# Antibody Fv substitutions against a galectin

A cysteine in a surface loop marked this site on a mammalian galectin. The site also took in a short helix and a cluster of acidic and basic side chains.

Target sequence: LTSGDRSTLGELEVKNMDMKPGSTLKITGRIADGADGFVINLGQGTDKLNLHFNPRFSESTIVCNSLDGSNWGQEQREDHLCFSPGSEVKFTVTFESDKFKVKLPDGHELTFPNRLGHSHLSYLSVRGGFNTSSFKLKE

Starting antibody Fv: VH: QVQLVQSGAEVKKPGASVKVSCKASGYTFTNHNMHWVRQAPGQGLEWMGWINPRIGYTNYAQKVQGRVTMTADTSTSTAYMDLRSLRSDDTAVYYCARVKGPYGMDVWGQGTTVTVSS VL: DIVMTQTPLSLSVTPGQPASISCKSSQSLPPRDNRNPLYWYLQKPGQPPQLLIYEASNRASGVPDRFSGSGSGTDFTLKISRVEAEDVGIYYCMQLYGLPFTFGQGTKVEIK

In silico complex, binder last:
Amino acid sequence: LTSGDRSTLGELEVKNMDMKPGSTLKITGRIADGADGFVINLGQGTDKLNLHFNPRFSESTIVCNSLDGSNWGQEQREDHLCFSPGSEVKFTVTFESDKFKVKLPDGHELTFPNRLGHSHLSYLSVRGGFNTSSFKLKE
Amino acid sequence: QVQLVQSGAEVKKPGASVKVSCKASGYTFTNHNMHWVRQAPGQGLEWMGWINPRIGYTNYAQKVQGRVTMTADTSTSTAYMDLRSLRSDDTAVYYCARVKGPYGMDVWGQGTTVTVSS
Amino acid sequence: DIVMTQTPLSLSVTPGQPASISCKSSQSLPPRDNRNPLYWYLQKPGQPPQLLIYEASNRASGVPDRFSGSGSGTDFTLKISRVEAEDVGIYYCMQLYGLPFTFGQGTKVEIK
Repeated sequence: LTSGDRSTLGELEVKNMDMKPGSTLKITGRIADGADGFVINLGQGTDKLNLHFNPRFSESTIVCNSLDGSNWGQEQREDHLCFSPGSEVKFTVTFESDKFKVKLPDGHELTFPNRLGHSHLSYLSVRGGFNTSSFKLKE
Repeated sequence: QVQLVQSGAEVKKPGASVKVSCKASGYTFTNHNMHWVRQAPGQGLEWMGWINPRIGYTNYAQKVQGRVTMTADTSTSTAYMDLRSLRSDDTAVYYCARVKGPYGMDVWGQGTTVTVSS
Repeated sequence: DIVMTQTPLSLSVTPGQPASISCKSSQSLPPRDNRNPLYWYLQKPGQPPQLLIYEASNRASGVPDRFSGSGSGTDFTLKISRVEAEDVGIYYCMQLYGLPFTFGQGTKVEIK
């Protein structure tokens, strides 16, 4: 955490993104030393998340979920945790209207269904212990 | 079916080192962190740290930082905890424990007694 | 460090009677995705700890239904509806929310 305002380290928030089916989002950054996790969110806004991608280092897992208002969906867990705090990493997210494909730094790929069904994603945030250095949306 | 089997008891003098092993079976070793927890005689449980066996990342409790090294050998599915510069207050039973997602420390080794005496 | 405080530290229970153990954390343990990072363990004499309750209220596999957990935030409770001889041992709560991970001091349960 930053010492000043206690804001989440490495936070990125984009409210006017135009991610459509077939789009690929690449996110590059550094995981903070000592982080216990971070989150990459894609959706419509803070309370409408089509993809919540949450690596959790103390649990040795990646938790994916969706958020509709105050209602979280069923967790989907991926035990292939191939990266650690202190490393530089790249994630590639492909949106295929009915699902997301997330390519991990070692090339392992997971999928997560688009439960909320939106065909356009306008919101991106990266929160927690992740210092984003760049992102690139390609249609 | 999931089992963690630890090495046998050790008696050490102050200033020495001890290396405790924890052999895992019945699950994919690289999919779960291995934690180490110790228990001094008549005392409660104290978390010491974890290792991610897939990539070798470690996180140590501040109280043992600088004296502990945790390693993992994926070819033998064995985790190790090496504690150096032993003091009498390091006398304890040392446990390895697997953390599995929402279940926490769901499987524990049988414990390894380390006695540090002059 | 998050301090986990158990009360009572010792219980002497007539067989078949209920028991209740409180665990309070020094700071709130907010859920991650509605999951409480609070765990209960039983350490029977001469044995390693064994998992009883995960995420505050879920029984681990093979744990009898006489054990139940509840609570959130800072206040958590383990209940044994009818204590049996095999339930003797020391009960620990543990938090997996913040580093360093910490245990309560333990509650010894014995049969009188």

Antibody residues are labelled HC (heavy chain) or LC (light chain) and numbered sequentially along each chain. Each mutant added one substitution to the best design so far. All structures and binding outcomes came from prediction, and none was measured.

## LC phenylalanine 101 to tyrosine

LC Phe101, in CDR-L3, rested against target Ser58. Tyrosine was predicted to diminish binding. No reliable pose emerged, but the added hydroxyl may have suited this contact less than a plain ring.

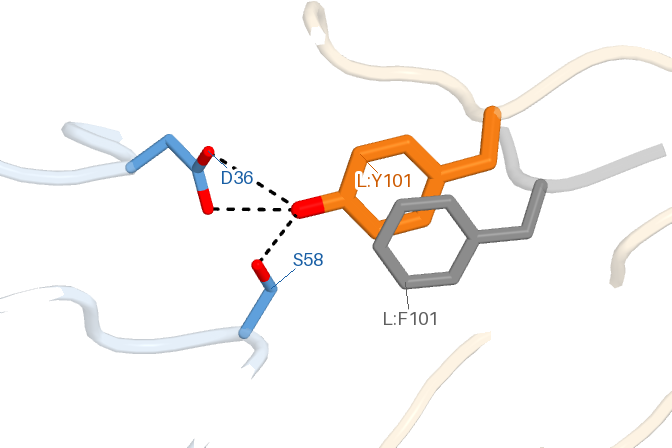
LC phenylalanine 101 (gray) to tyrosine (orange), with target Asp36 and Ser58 (blue). Dashes in these pictures mark polar contacts in a single prediction; some don't hold up in repeat predictions, and the text doesn't count them.

## HC asparagine 31 to glutamine

In CDR-H1, HC Asn31 lay against target Asp79 and hydrogen-bonded through its backbone to target Ser60. The substitution was expected to reduce affinity. The mutant's placement was uncertain, though the longer amide perhaps fitted poorly.

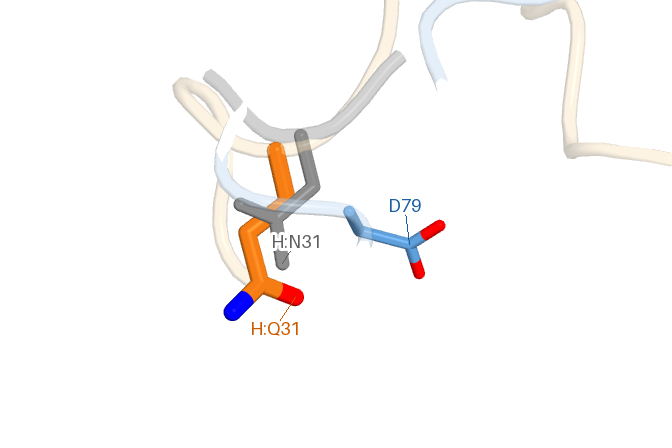
HC asparagine 31 to glutamine, beside target Asp79.

## HC asparagine 33 to threonine

HC Asn33 hydrogen-bonded to the backbone of target Phe57 and touched target Ser60. Predicted binding diminished with threonine. Its contacts were unresolved, but a shorter, branched side chain might not reach that backbone.

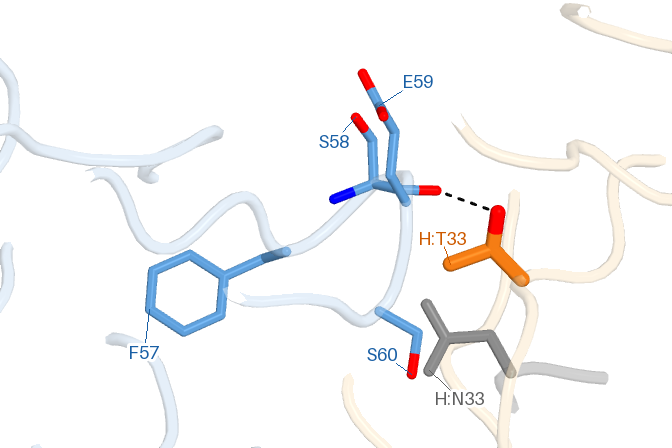
HC asparagine 33 to threonine, with target Phe57 through Ser60.

## LC arginine 32 to alanine

LC Arg32, in CDR-L1, formed salt bridges with target Asp36 and Glu59 while lying against the like-charged target Arg56. Alanine was expected to reduce affinity. There was no dependable pose, and losing the salt bridges was the likely cost.

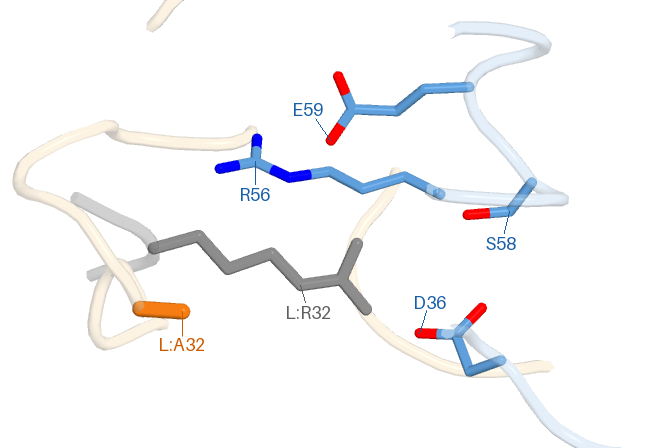
LC arginine 32 to alanine, with target Asp36, Arg56 and Glu59.

## HC glycine 101 to arginine

HC Gly101, in CDR-H3, grazed target Glu59 and Arg77. This mutant was predicted to diminish binding sharply. It could not be placed with confidence. Arginine may have crowded the interface, repelled target Arg77 or disturbed a turn that needed glycine.

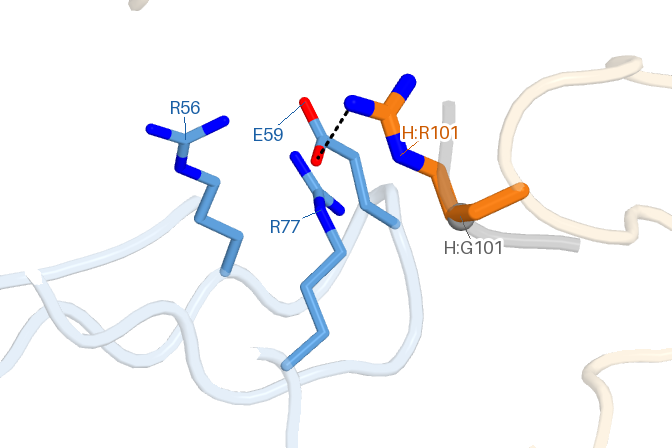
HC glycine 101 to arginine, with target Arg56, Glu59 and Arg77.

## LC phenylalanine 101 to arginine

This substitution replaced the ring lying against target Ser58 with a flexible, charged side chain. Expected affinity fell, and the pose was uncertain. Together with the tyrosine result, this suggested a preference for a nonpolar ring.

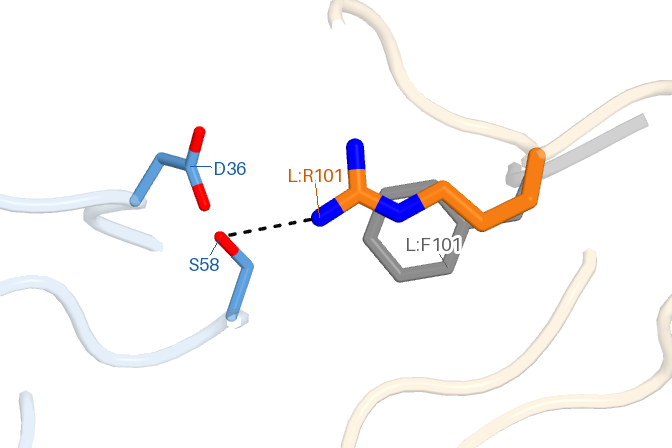
LC phenylalanine 101 to arginine, near target Asp36 and Ser58.

## HC asparagine 31 to aspartate

Aspartate kept the shape of HC Asn31, which contacted target Ser60 and Asp79, but added a negative charge. It was predicted to diminish binding. Repulsion from target Asp79 was plausible, although no trustworthy pose showed it.

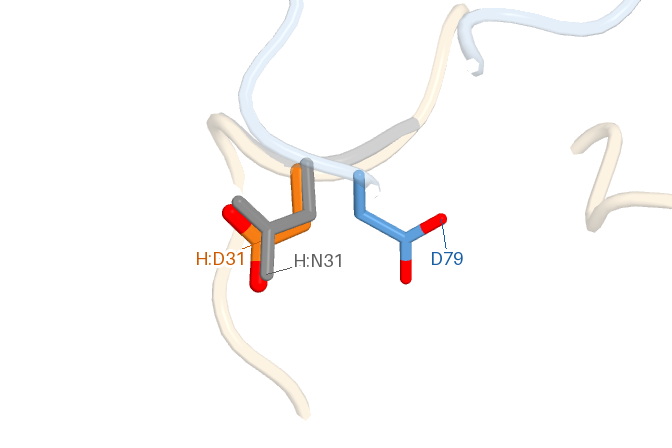
HC asparagine 31 to aspartate, overlaid on the earlier pose beside target Asp79.

## HC tyrosine 57 to asparagine

HC Tyr57, in CDR-H2, covered target Ser84 and Pro85. Asparagine was expected to reduce affinity. Its position remained unclear, but aromatic rings pack well against proline, and a small amide probably could not replace that surface.

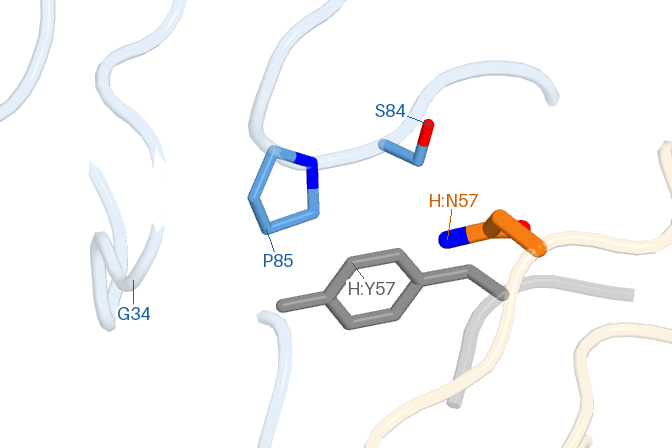
HC tyrosine 57 to asparagine, with target Gly34, Ser84 and Pro85.

## HC methionine 105 to leucine

HC Met105, in CDR-H3, had no lasting contact with the target. Leucine was predicted to boost binding and was carried forward. It made no steady contact either, so the interface did not explain the gain.

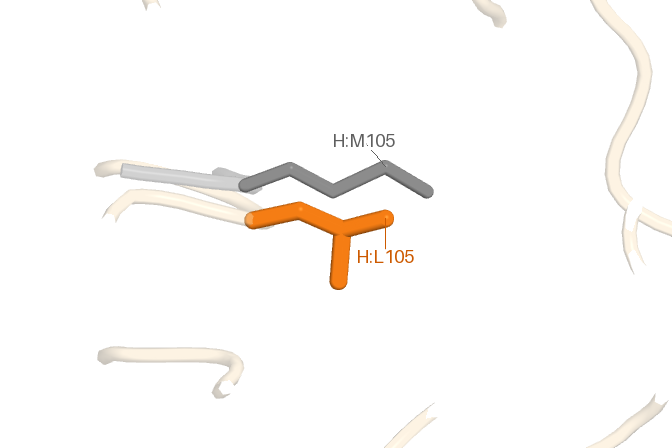
HC methionine 105 to leucine, with no target residue near enough to draw.

## HC isoleucine 55 to glutamine

HC Ile55 nestled against target Cys82, Phe83 and Ser84. A large reduction in affinity was expected with glutamine. No reliable pose was found, but a polar amide likely matched this partly hydrophobic patch poorly.

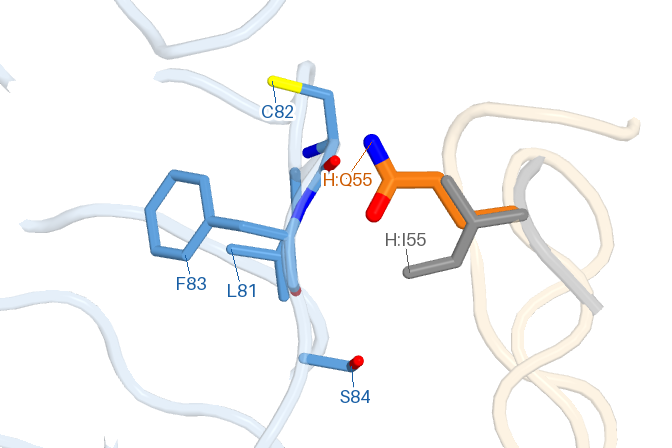
HC isoleucine 55 to glutamine, overlaid on the earlier pose with target Leu81 through Ser84.

## LC asparagine 34 to serine

LC Asn34 only brushed target Trp72. Serine left predicted binding essentially unchanged and was not kept. It made no persistent contact, suggesting that the original touch mattered little.

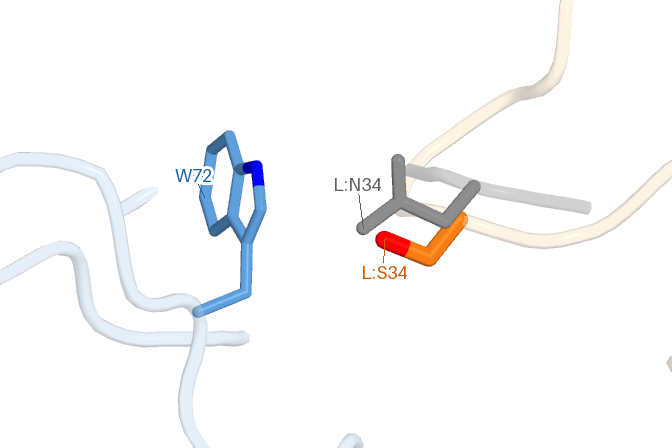
LC asparagine 34 to serine, near target Trp72.

## HC valine 99 to arginine

HC Val99, in CDR-H3, sat against target Glu59. Arginine was expected to enhance affinity, and this mutant became the best design so far.

HC Arg99 touched target Ser58 and Glu59 and hydrogen-bonded to the Ser58 backbone. Elsewhere, HC Asn33 traded a hydrogen bond to target Ser60 for one to the Ser58 backbone, and HC Arg54 traded one to target His80 for one to the Asp79 backbone. HC Asn52 lost its bond to the backbone of target Leu81. Arginine's reach to the helix, and its positive charge near a glutamate, probably helped.

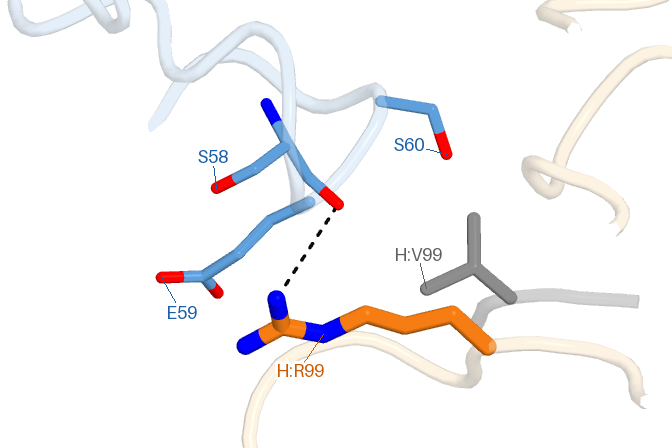
HC valine 99 to arginine, with target Ser58, Glu59 and Ser60.

## LC arginine 32 to tryptophan

Tryptophan replaced the arginine that paired with target Asp36 and Glu59 and touched target Arg56. It was predicted to diminish binding greatly. The ring lay against target Gly37, Asn54 and Arg56, but the salt bridges were gone. As with alanine, the missing charge seemed to outweigh any relief from repulsion.

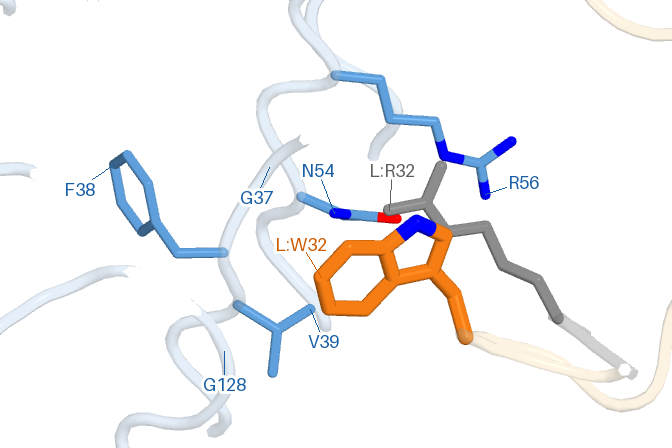
LC arginine 32 to tryptophan, with the old binder overlaid on the new pose near target Gly37, Asn54 and Arg56.

## HC asparagine 52 to histidine

HC Asn52, in CDR-H2, now made only glancing contact with target Ser60 and Leu81. Histidine was predicted to boost binding and was retained. It packed against those same residues, so its larger ring probably filled space that asparagine had left open.

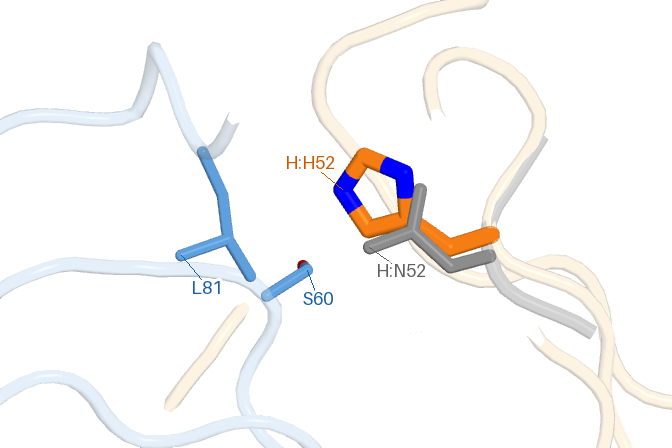
HC asparagine 52 to histidine, with target Ser60 and Leu81.

## LC asparagine 34 to tyrosine

In the best design so far, LC Asn34 had no stable target contact. Tyrosine was expected to reduce affinity. It found no steady partner either, while HC Arg99 gained packing against target Ser58. These contacts did not account for the decline.

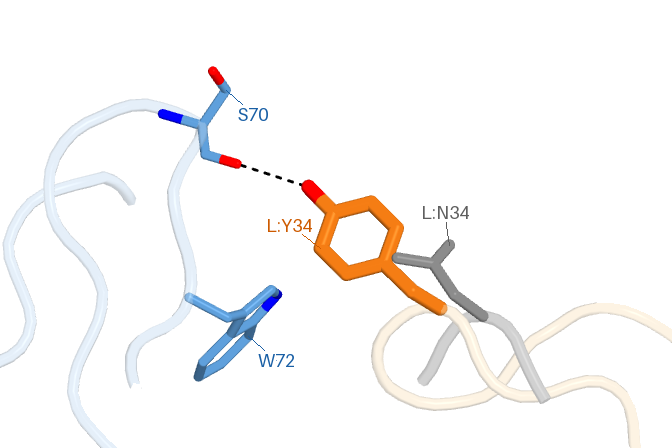
LC asparagine 34 to tyrosine, near target Ser70 and Trp72.

## HC asparagine 31 to serine

HC Asn31 still touched target Asp79 and bonded through its backbone to target Ser60. With serine, predicted binding diminished. The backbone bond survived, but the Asp79 contact disappeared. HC Arg54 also lost its packing against target His80, while HC Arg99 gained some against target Ser58. Alongside glutamine and aspartate, this suggested that both asparagine's size and its neutrality mattered.

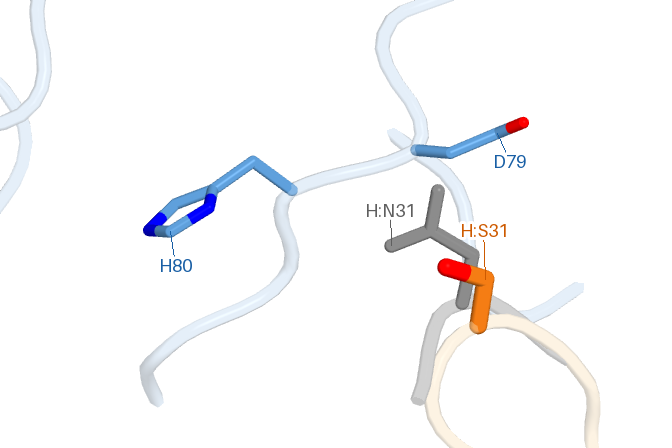
HC asparagine 31 to serine, with target Asp79 and His80.

## HC proline 102 to lysine

HC Pro102 leaned on target Arg77. Expected affinity stayed about the same with lysine, and proline was kept. Lysine only skimmed target Glu59 and Arg77, so the proline's packing appeared dispensable.

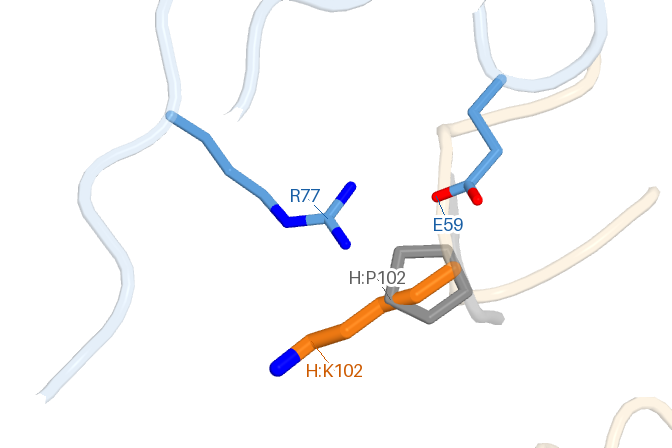
HC proline 102 to lysine, with target Glu59 and Arg77.

## HC Leu105, Arg99 and His52 together

The best design overall combined HC methionine 105 to leucine, HC valine 99 to arginine and HC asparagine 52 to histidine. Together they were predicted to boost binding greatly over the starting Fv, with moderate confidence in the modelled interface.

Final sequence: VH: QVQLVQSGAEVKKPGASVKVSCKASGYTFTNHNMHWVRQAPGQGLEWMGWIHPRIGYTNYAQKVQGRVTMTADTSTSTAYMDLRSLRSDDTAVYYCARRKGPYGLDVWGQGTTVTVSS VL: DIVMTQTPLSLSVTPGQPASISCKSSQSLPPRDNRNPLYWYLQKPGQPPQLLIYEASNRASGVPDRFSGSGSGTDFTLKISRVEAEDVGIYYCMQLYGLPFTFGQGTKVEIK

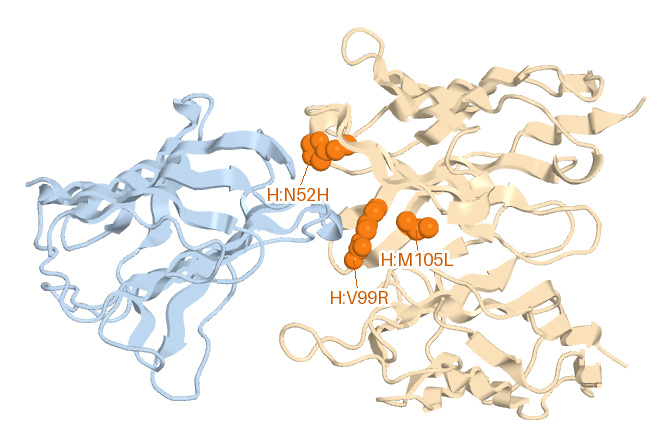
The final complex, with the target pale blue, the binder pale orange and the substituted side chains as orange spheres.

## What the predictions favored

Around the target's short helix, the predictions favored side chains able to hydrogen-bond to its backbone: HC Asn33 for target Phe57 and Ser58, and HC Arg99 for target Ser58. They also preferred a small neutral amide at HC 31 beside target Asp79, histidine at HC 52 against target Ser60 and Leu81, and phenylalanine at LC 101. HC Trp50 covered the helix too, but was never varied.

The target loop from Cys82 to Pro85 was best matched by a hydrophobic side chain at HC 55 and an aromatic one at HC 57. Target Asp36 and Glu59 called for arginine at LC 32, while the untested LC Asp33 and LC Arg35 paired with target Arg56 and Glu75, respectively. Leucine was favored at HC 105 despite lacking steady target contact.

The changes most worth avoiding, given their large predicted losses, were a polar side chain at HC 55, a bulky cation in place of HC Gly101, and a large neutral ring in place of LC Arg32.